Side-chain requirements of a minibinder against a Mut7-C RNase domain-containing protein

This site on the Mut7-C RNase domain-containing protein asks a binder to cover nonpolar surface while accommodating charges of both signs. Valine, methionine, leucine and tyrosine side chains lie near a glycine-bearing helix, with arginines and glutamates among them. The binder is a 65-residue minibinder that approaches through its second and third helices. All structures and changes in binding described here are computational predictions, untested by experiment.

Target sequence: MASPEETAIVLDVMCGGLRTILRMVGYDTAYALERGIEADDEIRALAESEGRVLCTRDASLAESTENAVLLRTTDTDEQLAELAAAGFELELTEPRRNSVCNGPVAELSSDDSTPEYAPDPADRRCWRCRDCGQVYWRGSHWDDVAARLKSL

Starting binder sequence: QLAKIFYKLEQIYEKLIPKDKELFLIEMKYFTRIANKTDSEKEKEKIFQDLLQIAKETLFFLFNQ

Here is the predicted structure of the unmutated complex.
Amino acid sequence: MASPEETAIVLDVMCGGLRTILRMVGYDTAYALERGIEADDEIRALAESEGRVLCTRDASLAESTENAVLLRTTDTDEQLAELAAAGFELELTEPRRNSVCNGPVAELSSDDSTPEYAPDPADRRCWRCRDCGQVYWRGSHWDDVAARLKSL
Amino acid sequence: QLAKIFYKLEQIYEKLIPKDKELFLIEMKYFTRIANKTDSEKEKEKIFQDLLQIAKETLFFLFNQ
């Protein structure tokens, strides 16, 4: 049903815990509060105008939204299992999205420079967010998320 | 039980980076508004447990190694 290449997501307020992992998987994932949106009509309008699948725990909102997934649980791993059962691909491959700001990332060349906090791209593959400039690499958090997704 | 949940929320807040602190305060305001619609302490606890889960995921995924 859903893949990171073809599917954009919007999370209502109650589903905000999913945003980081979904972005790490590669989904373009909007979070209603980051957009300053709280009202159901505004969340539905965002989902429909941007062609996003709405993830919500609100049954009435899910029923009134053209493309929605109703999540029944509050635990993040259980919510991920619900998304997997609904046909969402949940596998880490390569960084495609900034997990914090949702911006697309691009791999740096080995000749590029990086800030003090990041490794040298000659030594380790690095990605830079096109929106905010944050540099990422695949470290222990990447491995931890991969394990969480495998154990669903 | 609410006091224990708020203590955990405070511990997480102190560890967040500035843009996540900003988002957390917006989330706290939203969940507080929902919690104020009920007099049930158990319902308030459930509401703030939901916020705690969101905050834990935010903290767990702070970037870099």

In the starting model, helix 2 of the binder lays Leu23, Ile26 and Glu27 against target Leu33, and Tyr30 and Phe31 against target Val13. On helix 3, Ile54 covers target Gly16 and Gly17, while Glu57 pairs with target Arg148. Each round mutates the current lead, initially this design, and is judged against it.

Round 1 combines Q53N and F63E, and predicted affinity is essentially unchanged. On helix 3, binder Gln53 hydrogen-bonds to target Thr76, whereas the shorter asparagine bonds to target Thr74. Position 63, in the binder's C-terminal loop, makes no persistent contact in either form, and binder Gln65 leaves target Trp137. The pair is not adopted.

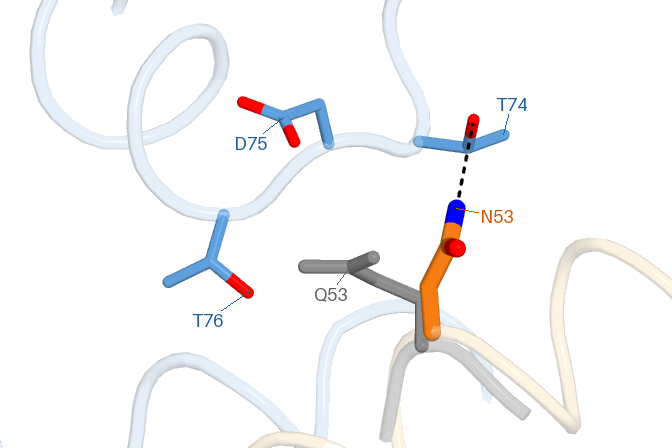
Q53N is shown with the old side chain in gray, the new one in orange, and target Thr74, Asp75 and Thr76 in blue. Throughout, dashed lines are the polar contacts of just the one model drawn; the description keeps to bonds found in a majority of the models.

In round 2, F31L scores below the current lead. Binder Phe31, on helix 2, rests against target Val13 and Met14, and the leucine variant cannot be placed reliably. The broad ring probably covers this nonpolar patch better than a smaller side chain can. Phe31 stays.

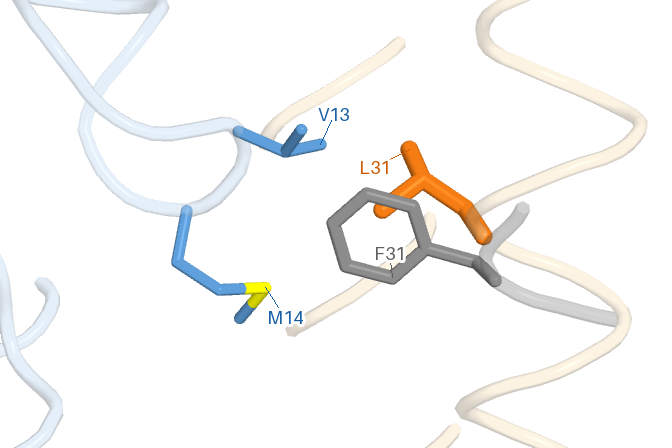
F31L is shown beside target Val13 and Met14.

Round 3 tests F63E alone, and predicted affinity increases. Neither side chain holds a lasting contact with the target, and binder Glu27 loses its salt bridge to target Arg19, so the contacts do not explain the gain. The result suggests that Q53N offset this benefit in round 1. F63E is carried forward.

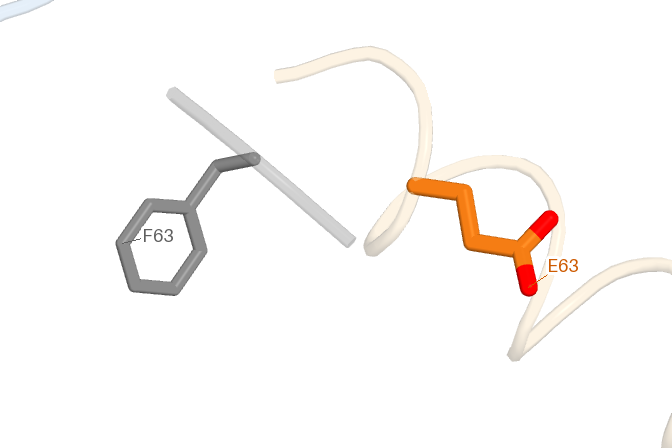
F63E is shown with the earlier binder superposed on the new pose and no target residue near enough to draw.

I54M, in round 4, is predicted to be tolerated. Binder Ile54 now lies against target Met14, Gly16 and Gly17. Methionine keeps only the glycine contacts, and binder Gln53 loses its bond to target Thr76. Either nonpolar side chain seems able to cover the backbone that the glycines leave exposed. Ile54 is retained.

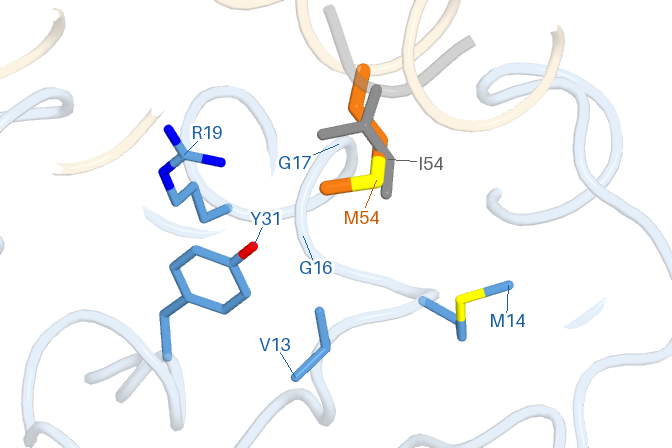
I54M is shown with target residues including Met14, Gly16 and Gly17.

Round 5 pairs D20A with E57Q, and predicted affinity decreases. Binder Asp20, on helix 2, only grazes target Arg19, whereas binder Glu57 meets target Gly17, hydrogen-bonds to Thr76 and forms a salt bridge with Arg148. The variant yields no dependable model and is dropped. Losing that salt bridge is a plausible cause, but the mutations are not separated.

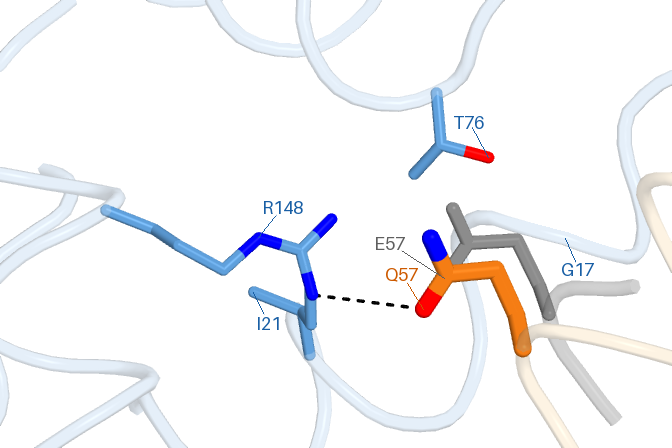
E57Q is shown among target Gly17, Ile21, Thr76 and Arg148.

In round 6, Q53R scores level with the current lead. Binder Gln53 contacts target Asp75 and bonds to Thr76, while arginine leans on target Thr74 without pairing with the nearby aspartate. The glutamine's hydrogen bond appears dispensable, although Gln53 is kept.

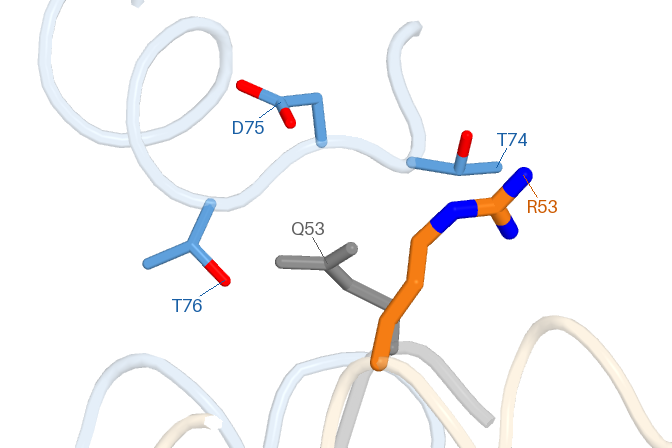
Q53R is shown near target Thr74, Asp75 and Thr76.

Round 7 introduces F61G, which is predicted to be advantageous. On helix 3, binder Phe61 contacts target Thr20, Ile21, Met24, His141 and Val145, whereas glycine merely brushes target Thr20, Ser99 and His141. Elsewhere, binder Lys19 gains a salt bridge to target Glu34, and binder Phe60 settles against target Val145. The ring may have kept the binder from seating well despite its extensive contacts. Gly61 joins the current lead.

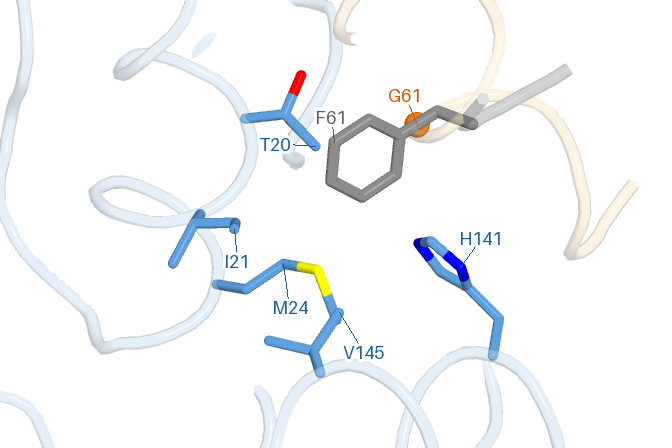
F61G is shown with target Thr20, Ile21, Met24, His141 and Val145.

With E27Y and G61N in round 8, predicted affinity decreases sharply. Binder Glu27 hydrogen-bonds to target Tyr31 and lies against both that ring and Leu33, while binder Gly61 makes only glancing contact. The variant has no reliable placement and is discarded. Added bulk at either position, or the lost negative charge, could be responsible.

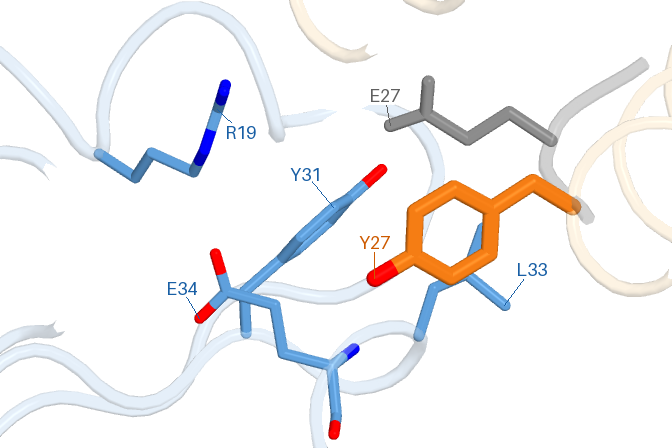
E27Y is shown with target Arg19, Tyr31, Leu33 and Glu34.

F60K, in round 9, leaves predicted affinity about the same. Binder Phe60, on helix 3, contacts target His141, Val145 and Arg148, with a backbone hydrogen bond to His141. Lysine instead brings a positive charge near target Arg148, and binder Lys19 loses its salt bridge. These changes look unfavorable and do not explain the even result. The current lead stands.

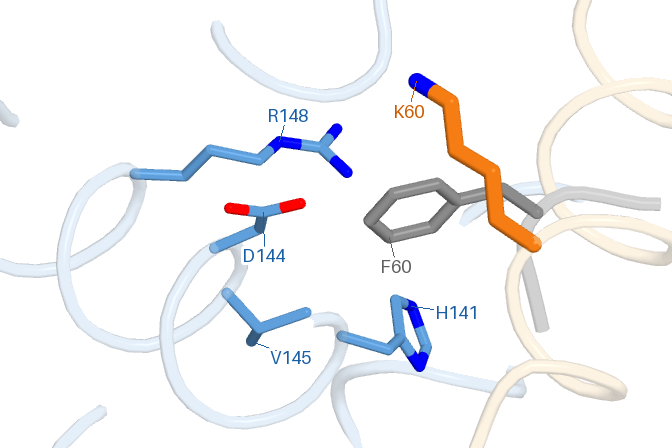
F60K is shown beside target His141, Asp144, Val145 and Arg148.

Round 10 combines K19Y and E27R, and the variant scores far below the current lead. These helix 2 mutations remove the partners of target Glu34 and Tyr31, respectively, and no trustworthy pose emerges. An arginine at binder position 27 might also repel target Arg19, though either mutation could contribute. Neither is kept.

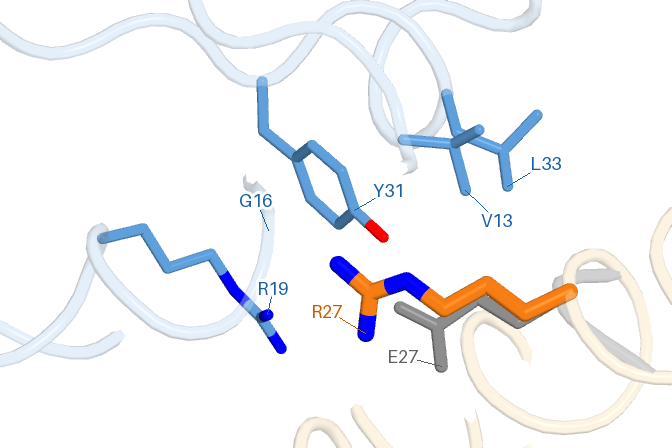
E27R is shown overlaid on the earlier design's pose, near target Arg19, Tyr31 and Leu33.

In round 11, K19R and I26K together increase predicted affinity greatly. Binder Arg19 preserves the salt bridge to target Glu34 and adds contact with target Val100 and Cys101. Binder Lys26 lies against target Leu33 as isoleucine did, presumably through its methylene groups, while binder Phe31 loses contact with target Val13. Arginine's longer reach is an attractive explanation, but the gain belongs to the pair, and both are carried forward.

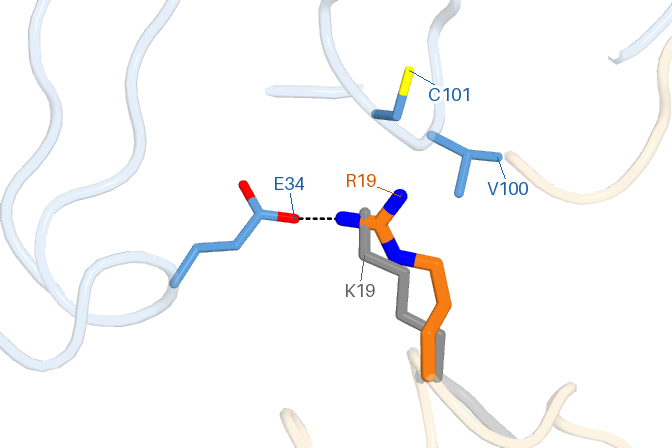
K19R is shown with target Glu34, Val100 and Cys101.

Round 12 introduces F31H and Q65P, a combination predicted to be damaging. Binder Phe31 rests on target Met14, whereas histidine only skims target Val13 and Met14. At the binder's C terminus, proline lies against target Tyr136 and Trp137, where glutamine made little contact. Binder Asp50 also switches from target Thr74 to Arg57. Poorer nonpolar coverage at position 31 would agree with round 2, although proline's effect is not isolated. Both mutations are dropped.

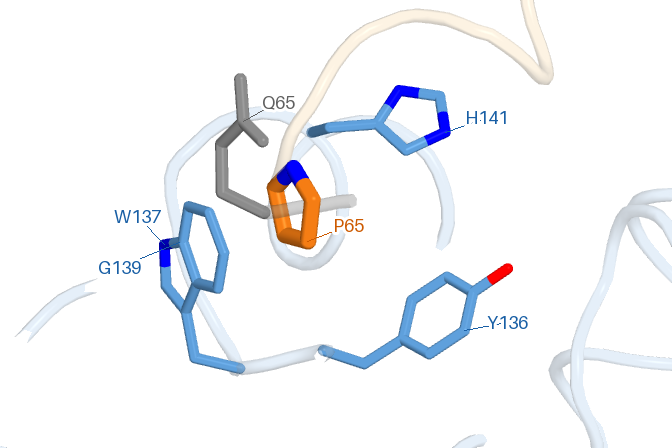
Q65P is shown near target Tyr136, Trp137, Gly139 and His141.

In round 13, E27W with G61H scores below the current lead. Binder Trp27 keeps the contacts with target Tyr31 and Leu33, including the hydrogen bond, but can only lean on target Arg19, with which Glu27 again forms a salt bridge in the current lead. Binder His61 reaches target Thr20 and Ile21 and bonds to His141. Among other shifts, binder Ile54 gains packing, while binder Asp50 and Gln53 lose their hydrogen bonds. Added bulk may displace the binder without compensating for the lost charge pair. Glu27 and Gly61 remain.

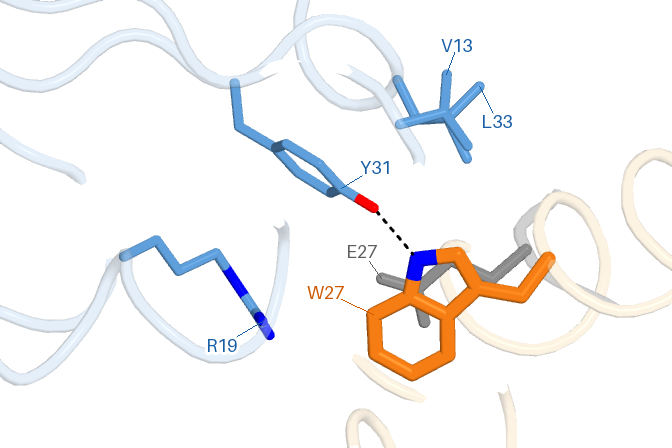
E27W is shown with target Val13, Arg19, Tyr31 and Leu33.

Round 14 tests Q53S, which is predicted to be tolerated. Serine gives up glutamine's contact with target Asp75 and its bond to Thr76, while binder Asn64 gains a hydrogen bond to target Gln134. Position 53 again seems permissive, and the current lead is unchanged.

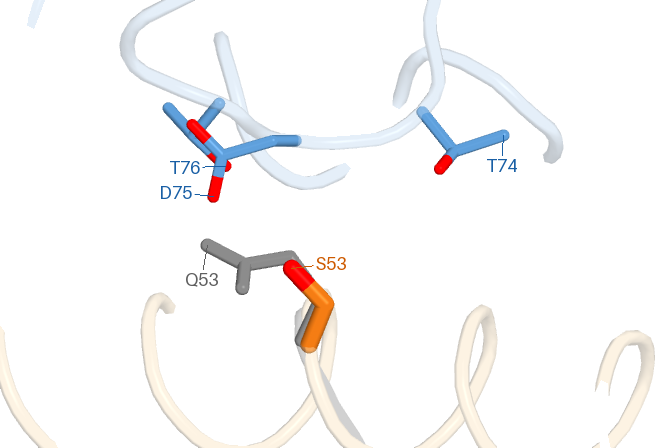
Q53S is shown beside target Thr74, Asp75 and Thr76.

The reversion E63F, in round 15, decreases predicted affinity. Binder Glu63 now lies against target His141, which phenylalanine scarcely reaches, although binder Ile54 gains contact with target Gly16. Together with round 3, this suggests that a charged side chain suits this loop position better than a poorly buried ring. Glu63 is retained.

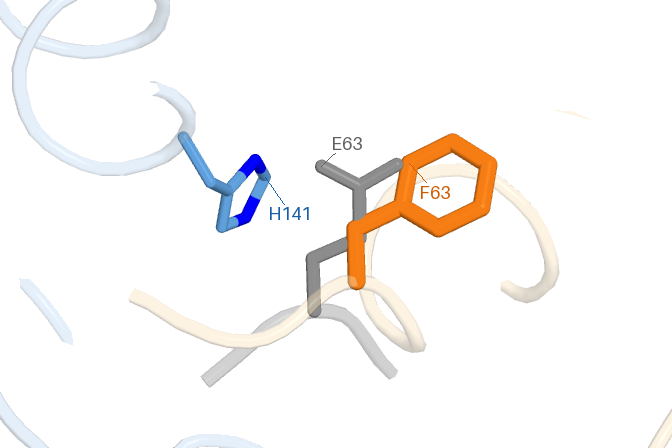
E63F is shown next to target His141.

Round 16 combines D20E and F60K, and predicted affinity increases. Where binder Asp20 only grazes target Val100, the longer glutamate forms a salt bridge with target Arg19, despite approaching target Glu34. Binder Lys60 gives up the ring's packing on target His141 and Val145, makes a backbone hydrogen bond to His141 and sits near the like charge of Arg148. Binder Ile54 gains contact with target Gly16. Because F60K was neutral in round 9, D20E is the likelier contributor, though that test used a different background. Both are kept.

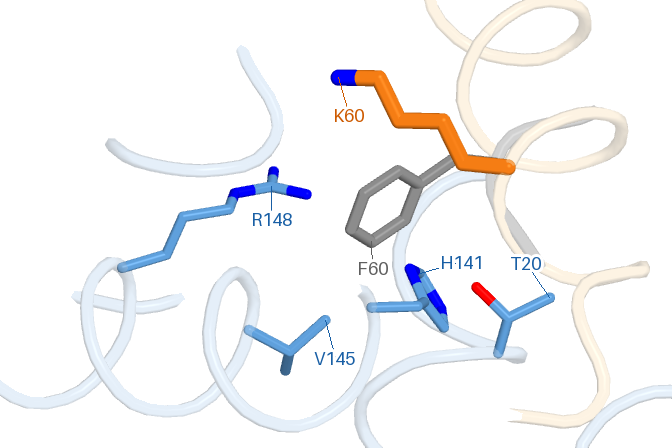
F60K is shown with target Thr20, His141, Val145 and Arg148.

The best design overall carries K19R, D20E, I26K, F60K, F61G and F63E. It scores far above the start, and its interface is modelled with confidence.

Final binder sequence: QLAKIFYKLEQIYEKLIPREKELFLKEMKYFTRIANKTDSEKEKEKIFQDLLQIAKETLKGLENQ

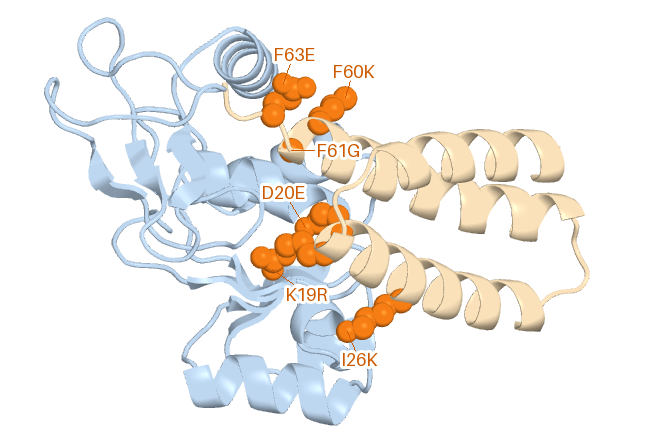
The final complex is shown with the target in pale blue, the binder in pale orange, and side chains that differ from the start as orange spheres.

On binder helix 2, the predictions favor matched charges around a nonpolar center. Arginine at position 19 pairs with target Glu34, glutamates at 20 and 27 with target Arg19, and arginine at 33 with target Glu38. Binder Leu23 and Lys26 cover target Leu33, while binder Tyr30 and Phe31 cover target Val13 and Met14. On helix 3 and the following loop, the predictions favor a nonpolar side chain at 54 over the target's glycines, glutamate at 57 facing target Arg148, glycine at 61 and glutamate at 63, with more freedom at 53 and 60. They disfavor a smaller side chain at binder position 31 and phenylalanine at 61 or 63. On the evidence of paired mutations only, they also argue against replacing binder Glu27 or Glu57.